Side-chain swaps in an antibody Fv against a DUF2945 protein

The target is a DUF2945 domain-containing protein from Alphaproteobacteria.

Target sequence: MAGHKYTVGETVQYTAGAYSRTRTSGSFQVVKLLPSEGDENLYRIKSEGEPYERVAKESQLDRPQ

Starting Fv, with each chain numbered sequentially: VH: QVQLQQSGAELSKPGASVKMSCKASGYSFTLYHIHWIKQRPGQGLEWIGYIRTSDGKTEYNQNFKDKATLTADKSSSTAYMELSSLTSEDSAVYYCARQRAGFDYWGQGTTLTVSS VL: DIQLTQSPSSLAVSAGDNVTMSCKSSQSVFLEDIEEEMLAWYQQKPGQSPKLLIYWASDRESGVPDRFTGSGSGTDFTLTISRVQVEDLAIYYCHQLLTRYTFGGGTKLEIK

This is the structural model for those sequences.
Amino acid sequence: MAGHKYTVGETVQYTAGAYSRTRTSGSFQVVKLLPSEGDENLYRIKSEGEPYERVAKESQLDRPQ
Amino acid sequence: QVQLQQSGAELSKPGASVKMSCKASGYSFTLYHIHWIKQRPGQGLEWIGYIRTSDGKTEYNQNFKDKATLTADKSSSTAYMELSSLTSEDSAVYYCARQRAGFDYWGQGTTLTVSS
Amino acid sequence: DIQLTQSPSSLAVSAGDNVTMSCKSSQSVFLEDIEEEMLAWYQQKPGQSPKLLIYWASDRESGVPDRFTGSGSGTDFTLTISRVQVEDLAIYYCHQLLTRYTFGGGTKLEIK
């Protein structure tokens, strides 16, 4: 399994999965690297505007434009 | 390491006001909401409200909206709670806590005693 | 507001026993935006601040022993402590983070 593409403190663009009923996307900060699940690296991410944290798969993240 | 350090114990008289503090360290202060929680001696936990530290937006338990005022100072990474028109019912330990998926870090508590 | 009812209110067990306690909410605590049950469990030992044990109903906080297990969905939630140890003496609170952040009344665990 390859190491995590993004590092703690990095700003990323997040897009919810295609099957999510809520299509949240936007700018988030990586707050923790999580152990891989299956063949994907996982992350805890957070934005200032949401009271809660999200778990994201690496495939849901992109570098900002 | 994340830490929430609360101000020291308070002794107040009925009718007065008190302002207590919660200083955050070890993380980006504006990324997380700060909540305040009341616990009277021998009683459970009661949610007071939160402040969104990035812009100062607040939400209160309706039982506290005329009692508590929440503020934050981004430059010092400190959240504050002011309690007004104190009565003996306000005697309690008051906690601040950071919200993640749950409240993952709590301050040590500030004890308020309102003596008649 | 969402009410959380915990049961039993107290119990006493021997070290090594398994313990189960309940938290029932008056309505769903499921947040569709992130597809998680917005329910947490805390341990409060005498004289201490609460400590987060479980978030999203079943996810264990880092550093929490794996003998603490959260389960449930919808409105019925359970905290199980296997092979209870003396240091588990505490009051356990459930807590919902969907709206207005209410706590359950607590379950006091004593070790005989």
């Amino acid at each position: 399994m390859a190491g995590h593409k993004y590092t703690v403190g990095e700003t990323v663009q997040y897009t919810a999965g295609a099957y999510s009923r809520t299509r949240t996307s936007g700018s988030f900060q990586v707050v923790k690297l999580l152990p891989s699940e299956g063949d994907e690296n996982l992350y805890r991410i957070k934005s200032e505007g949401e009271p809660y944290e999200r778990v994201a798969k690496e495939s849901q993240l992109d570098r900002p434009q | 390491q994340v830490q929430l350090q609360q101000s020291g114990a308070e002794l107040s008289k009925p009718g007065a006001s008190v302002k207590m503090s919660c200083k955050a360290s070890g993380y980006s202060f504006t990324l997380y909401h700060i909540h305040w929680i009341k616990q009277r001696p021998g009683q459970g936990l009661e949610w007071i409200g939160y402040i969104r530290t990035s812009d100062g937006k607040t939400e209160y338990n309706q039982n506290f909206k005329d009692k508590a005022t929440l503020t934050a100072d981004k430059s010092s990474s400190t959240a504050y709670m002011e309690l007004s028109s104190l009565t003996s019912e306000d005697s309690a330990v008051y906690y601040c806590a950071r919200q993640r998926a749950g409240f993952d870090y709590w301050g040590q508590g500030t004890t308020l005693t309102v003596s008649s | 507001d969402i009410q959380l009812t915990q049961s039993p209110s107290s119990l006493a067990v021997s070290a090594g026993d398994n313990v189960t306690m309940s938290c029932k909410s008056s309505q769903s605590v499921f947040l569709e935006d992130i597809e998680e049950e917005m329910l947490a469990w805390y341990q409060q030992k005498p004289g201490q601040s609460p400590k987060l044990l479980i978030y999203w109903a079943s996810d264990r906080e880092s550093g929490v022993p794996d003998r603490f297990t959260g389960s449930g969905s919808g409105t019925d939630f359970t905290l199980t402590i296997s092979r209870v140890q003396v240091e588990d003496l505490a009051i356990y609170y459930c807590h919902q983070l969907l709206t207005r952040y209410t706590f359950g009344g607590g379950t006091k665990l004593e070790i005989k």

All the structures and binding outcomes here come from a model, and none has been measured.

VH L31F with VL R100P/Y101L versus the starting design, our first template: predicted binding favors the template by a wide margin. VH L31, in CDR-H1, lies against target Q29, K46, S47 and E48, and its backbone hydrogen-bonds to K46. In CDR-L3, R100 has no lasting contact and Y101 only grazes target P51. The variant has no reliable pose. A phenyl ring may be too bulky at VH 31, but the VL swaps could also be responsible.

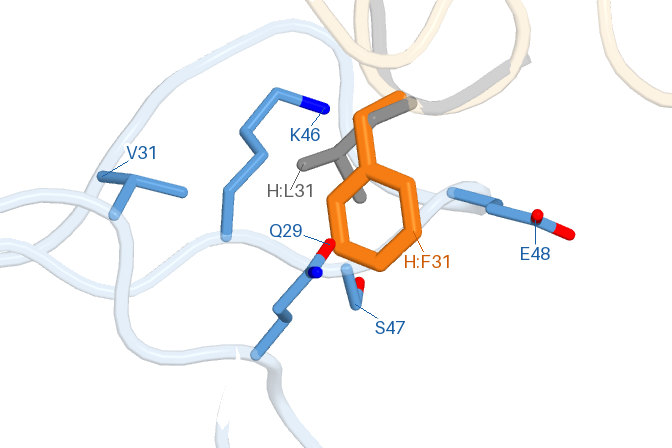
VH L31F overlaid on the template's pose near target Q29, K46 and E48, with the old side chain gray, the new one orange and the target blue. The close-ups each come from a single predicted structure, whose polar contacts are dashed; the discussion ignores those that don't recur across predictions.

As a result of VH H33Y/R100M, predicted affinity increases. VH H33 touches only target P51, whereas tyrosine lies along the G49, E50 and P51 loop and hydrogen-bonds to the G49 backbone. In CDR-H3, R100 forms a salt bridge with target E53 but sits close to the positive R44. Methionine keeps contact with E53 without that like-charge pairing. Either swap could be the source of the gain, and both go into the new template.

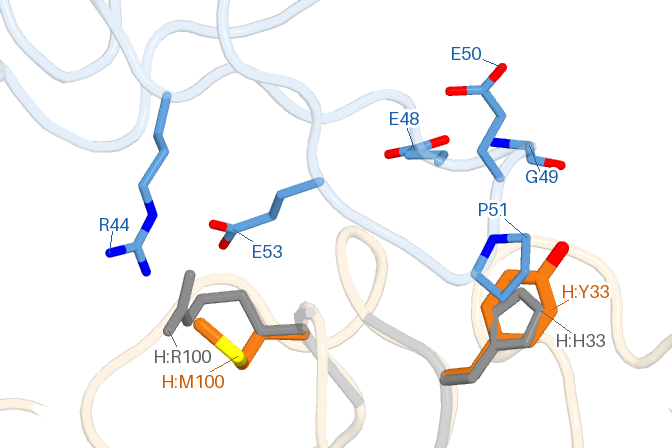
VH H33Y/R100M beside target R44, G49, E50, P51 and E53.

The next variant adds VH Y32F/Y33K and VL I34V to this template, and it is predicted to be a far weaker binder. VH Y32 rests against target K46 and E53 and hydrogen-bonds to E53, which phenylalanine's side chain cannot do. Lysine at VH 33 gives up the ring along the target loop, and valine shortens VL I34, which meets target Y52 and R54. No dependable pose emerges, so the loss can't be traced to one site.

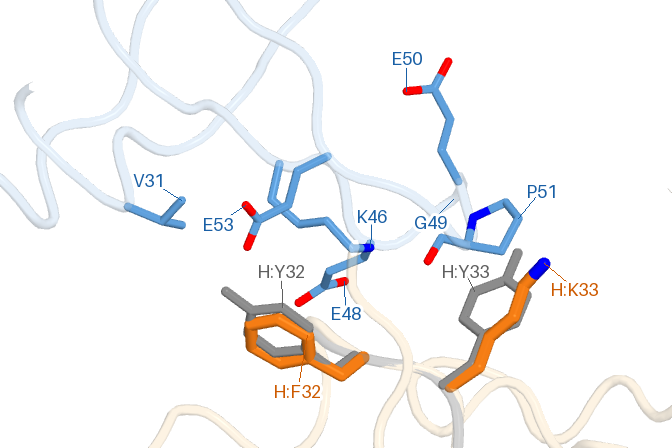
VH Y32F/Y33K overlaid on the template's pose near target K46, G49, P51 and E53.

With VH A101V and VL L31N in place, predicted binding falls. Valine reaches target E53, where alanine has no steady contact. In CDR-L1, leucine sits against target Y52, while asparagine hardly reaches it. The added contact, a nonpolar group beside an acidic residue, brings no net benefit in this combination.

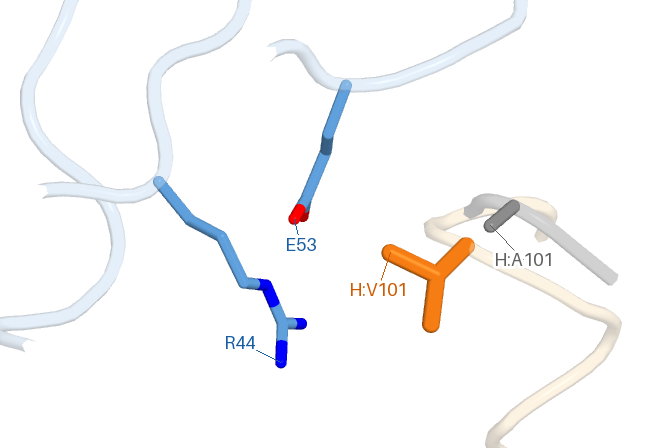
VH A101V near target R44 and E53.

VH L31D/R52N versus the template: a large predicted advantage to the template. VH L31 nestles against target K46 and E48, while R52 in CDR-H2 just brushes E48 and G49. The variant can't be placed with confidence. Adding an acid and removing a positive charge near E48 may be an electrostatic mismatch, in addition to the loss of leucine's nonpolar surface.

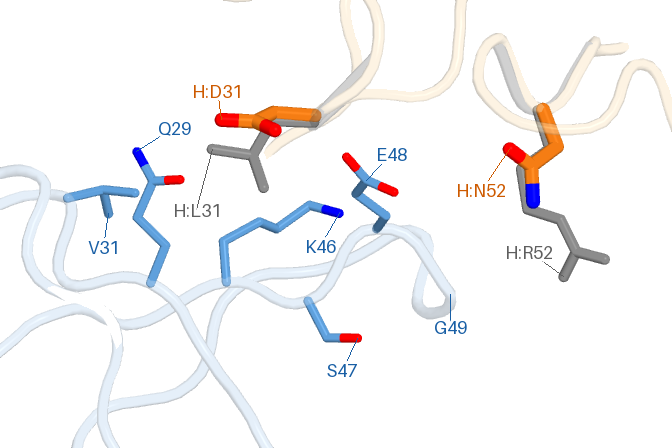
VH L31D/R52N overlaid on the template's pose near target K46, E48 and G49.

As a result of VH L31V/Y32W, expected affinity decreases. Valine keeps the backbone hydrogen bond and contact with target K46 but no longer reaches E48. Tryptophan still hydrogen-bonds to target E53 and touches K46, trading its packing against E53 for V31. VL E32 also settles against target R21. The shorter residue and larger ring may simply fit this patch less closely.

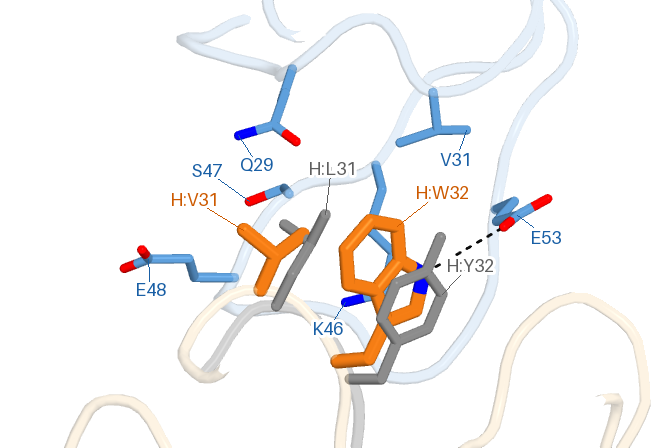
VH L31V/Y32W beside target V31, K46, E48 and E53.

Built from the same template, the variant with VH T30M/Y33G and VL D33S is a much weaker binder in the model. Methionine loses the hydrogen bond from VH T30 to target E48, and glycine loses the tyrosine's hold on G49 through P51. VL serine keeps contact with target T22 and a hydrogen bond to Y52, and avoids aspartate's like-charge approach to E50. However, it drops the hydrogen bonds to T22 and T24, and a backbone hydrogen bond replaces the R54 salt bridge. A new bond from VH R52 to the G49 backbone apparently can't make up for all this.

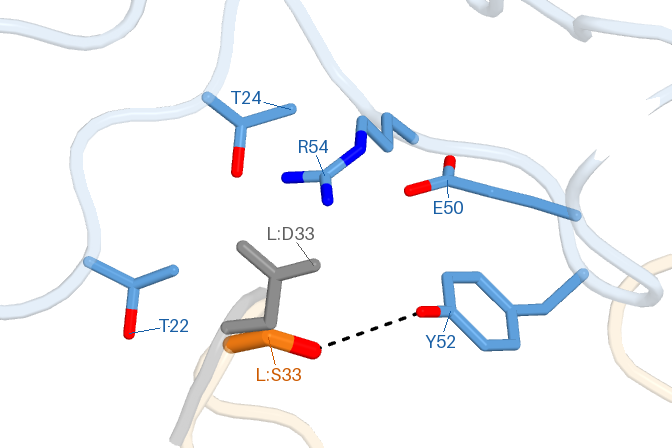
VL D33S among target T22, T24, E50, Y52 and R54.

With VH S54E and VL D33G in place, modelled binding falls sharply. VH S54 sits against target E48, so glutamate there would put two acids together. Glycine at VL 33 removes the side chain that pairs with target R54 and hydrogen-bonds to T22, T24 and Y52. Both are plausible causes, though there is no trustworthy pose to check.

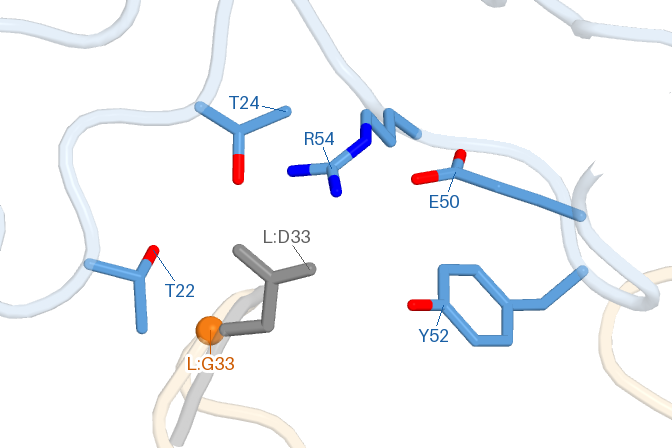
VL D33G overlaid on the template's pose near target T22, T24, Y52 and R54.

VH K57N with VL L31N/R100P versus the template: the predicted advantage goes to the variant. VH 57 and VL 100 have no steady target contact before or after, and VL N31 again only skims target Y52, so the contacts don't explain the gain. Both VL swaps appeared in losing variants earlier, which shows how little a combined result says about each member. All three swaps carry forward into the template.

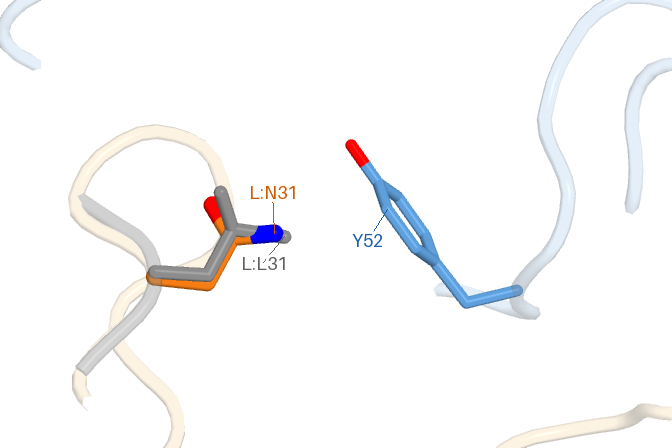
VL L31N next to target Y52.

After VH A101V and VL E37N/E61Q, predicted affinity holds. Valine lightly touches target Y52 and E53, and neither VL position engages the target in either form. Nearby, VL N31 gains a hydrogen bond to target Y52, and VL Y55 leans on and hydrogen-bonds to R44, while VL W56 loses contact with E53. These shifts may cancel out, and the template stays.

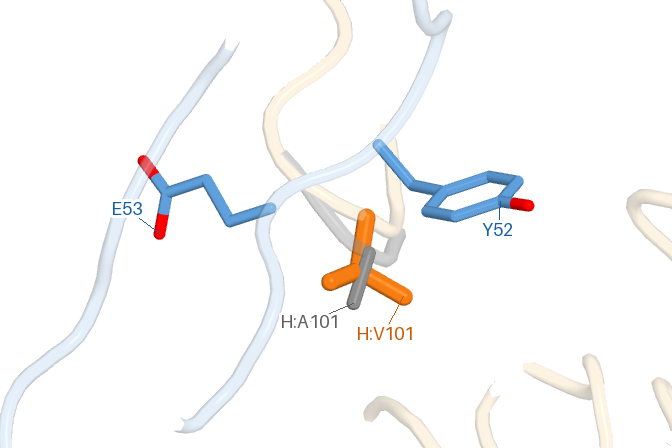
VH A101V near target Y52 and E53.

The variant carrying VH L31I/Y33R and VL D33K is predicted to bind far more weakly than the template. Isoleucine moves the branch point of a side chain that meets target Q29 and K46, and arginine replaces the ring along G49 through P51. Lysine at VL 33 would turn the salt bridge with target R54 into a repulsion, even though E50 is nearby. No convincing pose is found, so these remain inferences.

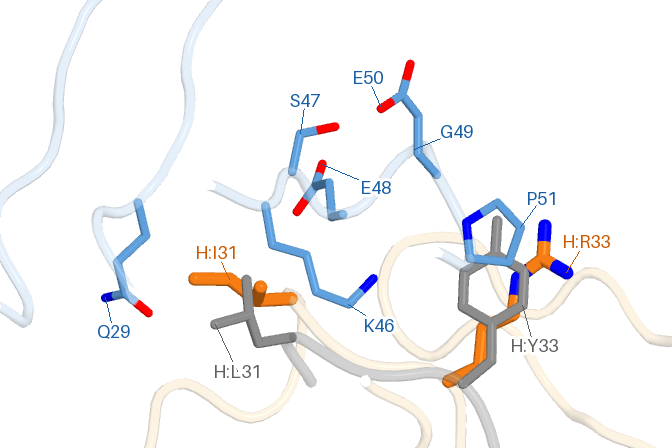
VH L31I/Y33R overlaid on the template's pose near target Q29, K46, G49 and P51.

With VH Y33H/M100R and VL E37H in place, predicted binding falls steeply. The VH swaps restore the starting residues. Histidine touches only target P51, and arginine regains both the E53 salt bridge and the uncomfortable approach to R44. VH Y32 also loses its hold on E53, despite new hydrogen bonds from VH Q99 to the P51 backbone and from VL D33 to Y52. VL 37 stays clear of the target, so this supports the value of VH Y33 and M100 as a pair.

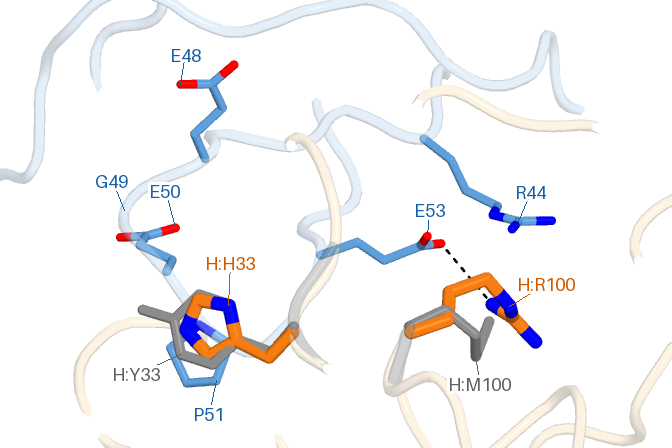
VH Y33H/M100R beside target R44, G49, P51 and E53.

VH A101V with VL E37N versus the template: a predicted tie. Valine again brushes target Y52 and E53, and VL 37 makes no lasting contact. VL N31 and Y55 pick up target Y52 and R44 as before, and VL W56 lets go of E53. Since this matches the variant that also had VL E61Q, that swap seems to matter little.

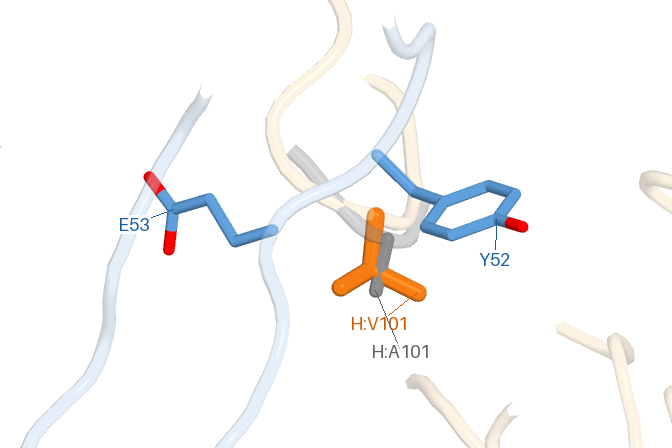
VH A101V alongside target Y52 and E53.

Following VH A101V and VL E36Q, computed affinity is essentially unchanged. Neither residue at VL 36 engages the target, and valine makes the same glancing contacts. The hydrogen bonds from VL N31 to target Y52 and VL Y55 to R44 return, as does the loss of VL W56's contact with E53. A101V is common to these ties, so it probably drives the rearrangement.

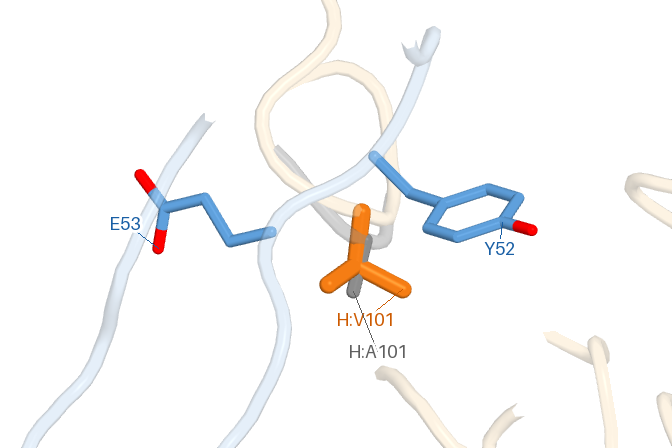
VH A101V with target Y52 and E53.

The VH L31A/Y32F variant, made from the same template, is expected to be much the weaker binder. Alanine removes most of the side chain that meets target Q29 and K46, and phenylalanine lacks the hydroxyl for bonding to E53. The model settles on no reliable pose, suggesting that at least one of these modest-looking features matters a great deal.

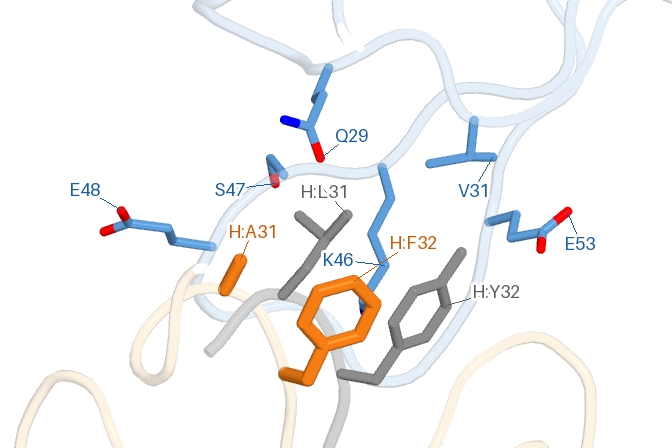
VH L31A/Y32F overlaid on the template's pose near target Q29, K46 and E53.

With VH Y33H/S54N/M100Q in place, predicted binding drops a long way, and the pose becomes uncertain. Histidine previously failed to reach target G49, and asparagine adds bulk beside E48. VH M100 lies against target E53, with a hydrogen bond between their backbones. Glutamine is similar in length but polar. Since it is also uncharged, avoiding a positive charge at VH 100 is evidently not enough in this combination.

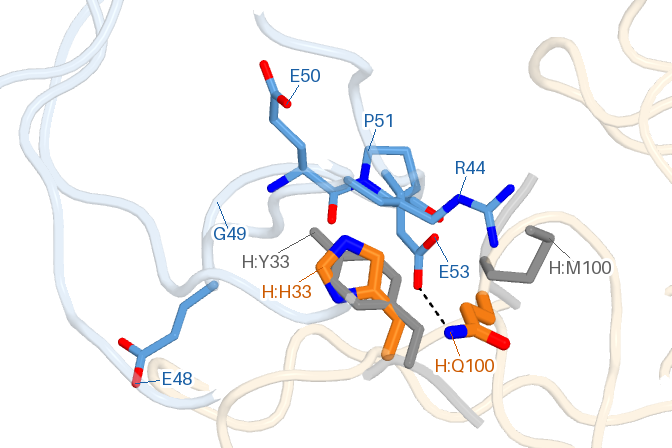
VH Y33H/M100Q overlaid on the template's pose near target R44, G49, P51 and E53.

The best design overall carries VH H33Y/K57N/R100M and VL L31N/R100P. It has a confidently modelled interface and is predicted to bind far better than the start.

Final sequence: VH: QVQLQQSGAELSKPGASVKMSCKASGYSFTLYYIHWIKQRPGQGLEWIGYIRTSDGNTEYNQNFKDKATLTADKSSSTAYMELSSLTSEDSAVYYCARQMAGFDYWGQGTTLTVSS VL: DIQLTQSPSSLAVSAGDNVTMSCKSSQSVFNEDIEEEMLAWYQQKPGQSPKLLIYWASDRESGVPDRFTGSGSGTDFTLTISRVQVEDLAIYYCHQLLTPYTFGGGTKLEIK

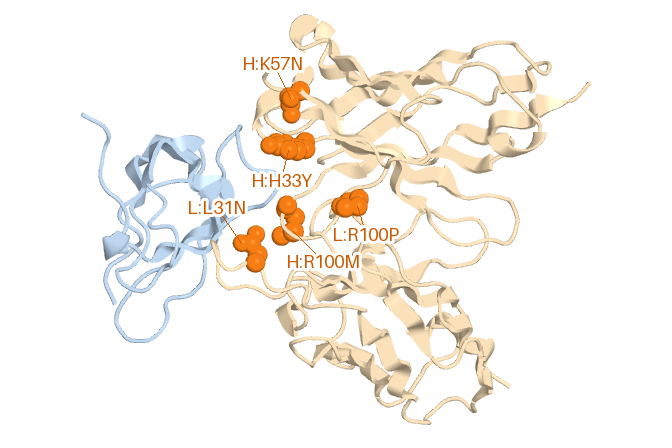
The final complex, with the target pale blue, the binder pale orange and side chains that differ from the start as orange spheres.

The predictions favor a binder that grips the target's S47 to E53 loop and the strands on either side, although the swaps always came in groups, so single-position preferences are inferred. On VH, that means a hydrogen-bonding T30 and a small S54 beside target E48, leucine at 31 against Q29 and K46, and tyrosine at 32 to bond with E53. The best-supported choice is the pairing of tyrosine at VH 33, covering G49 through P51, with neutral methionine at VH 100, against E53 and near R44.

On VL, the predictions favor acidic E32 and D33 opposite target R21 and R54, nonpolar I34 and M38 against Y52, and W56 against E53 and V55. VH 101 and VL 36, 37 and 61 look tolerant but offer no predicted gain. They argue against adding acids near target E48, placing positive charges beside R44 or R54, reshaping VH L31, or stripping the ring or hydroxyl from the CDR-H1 tyrosines.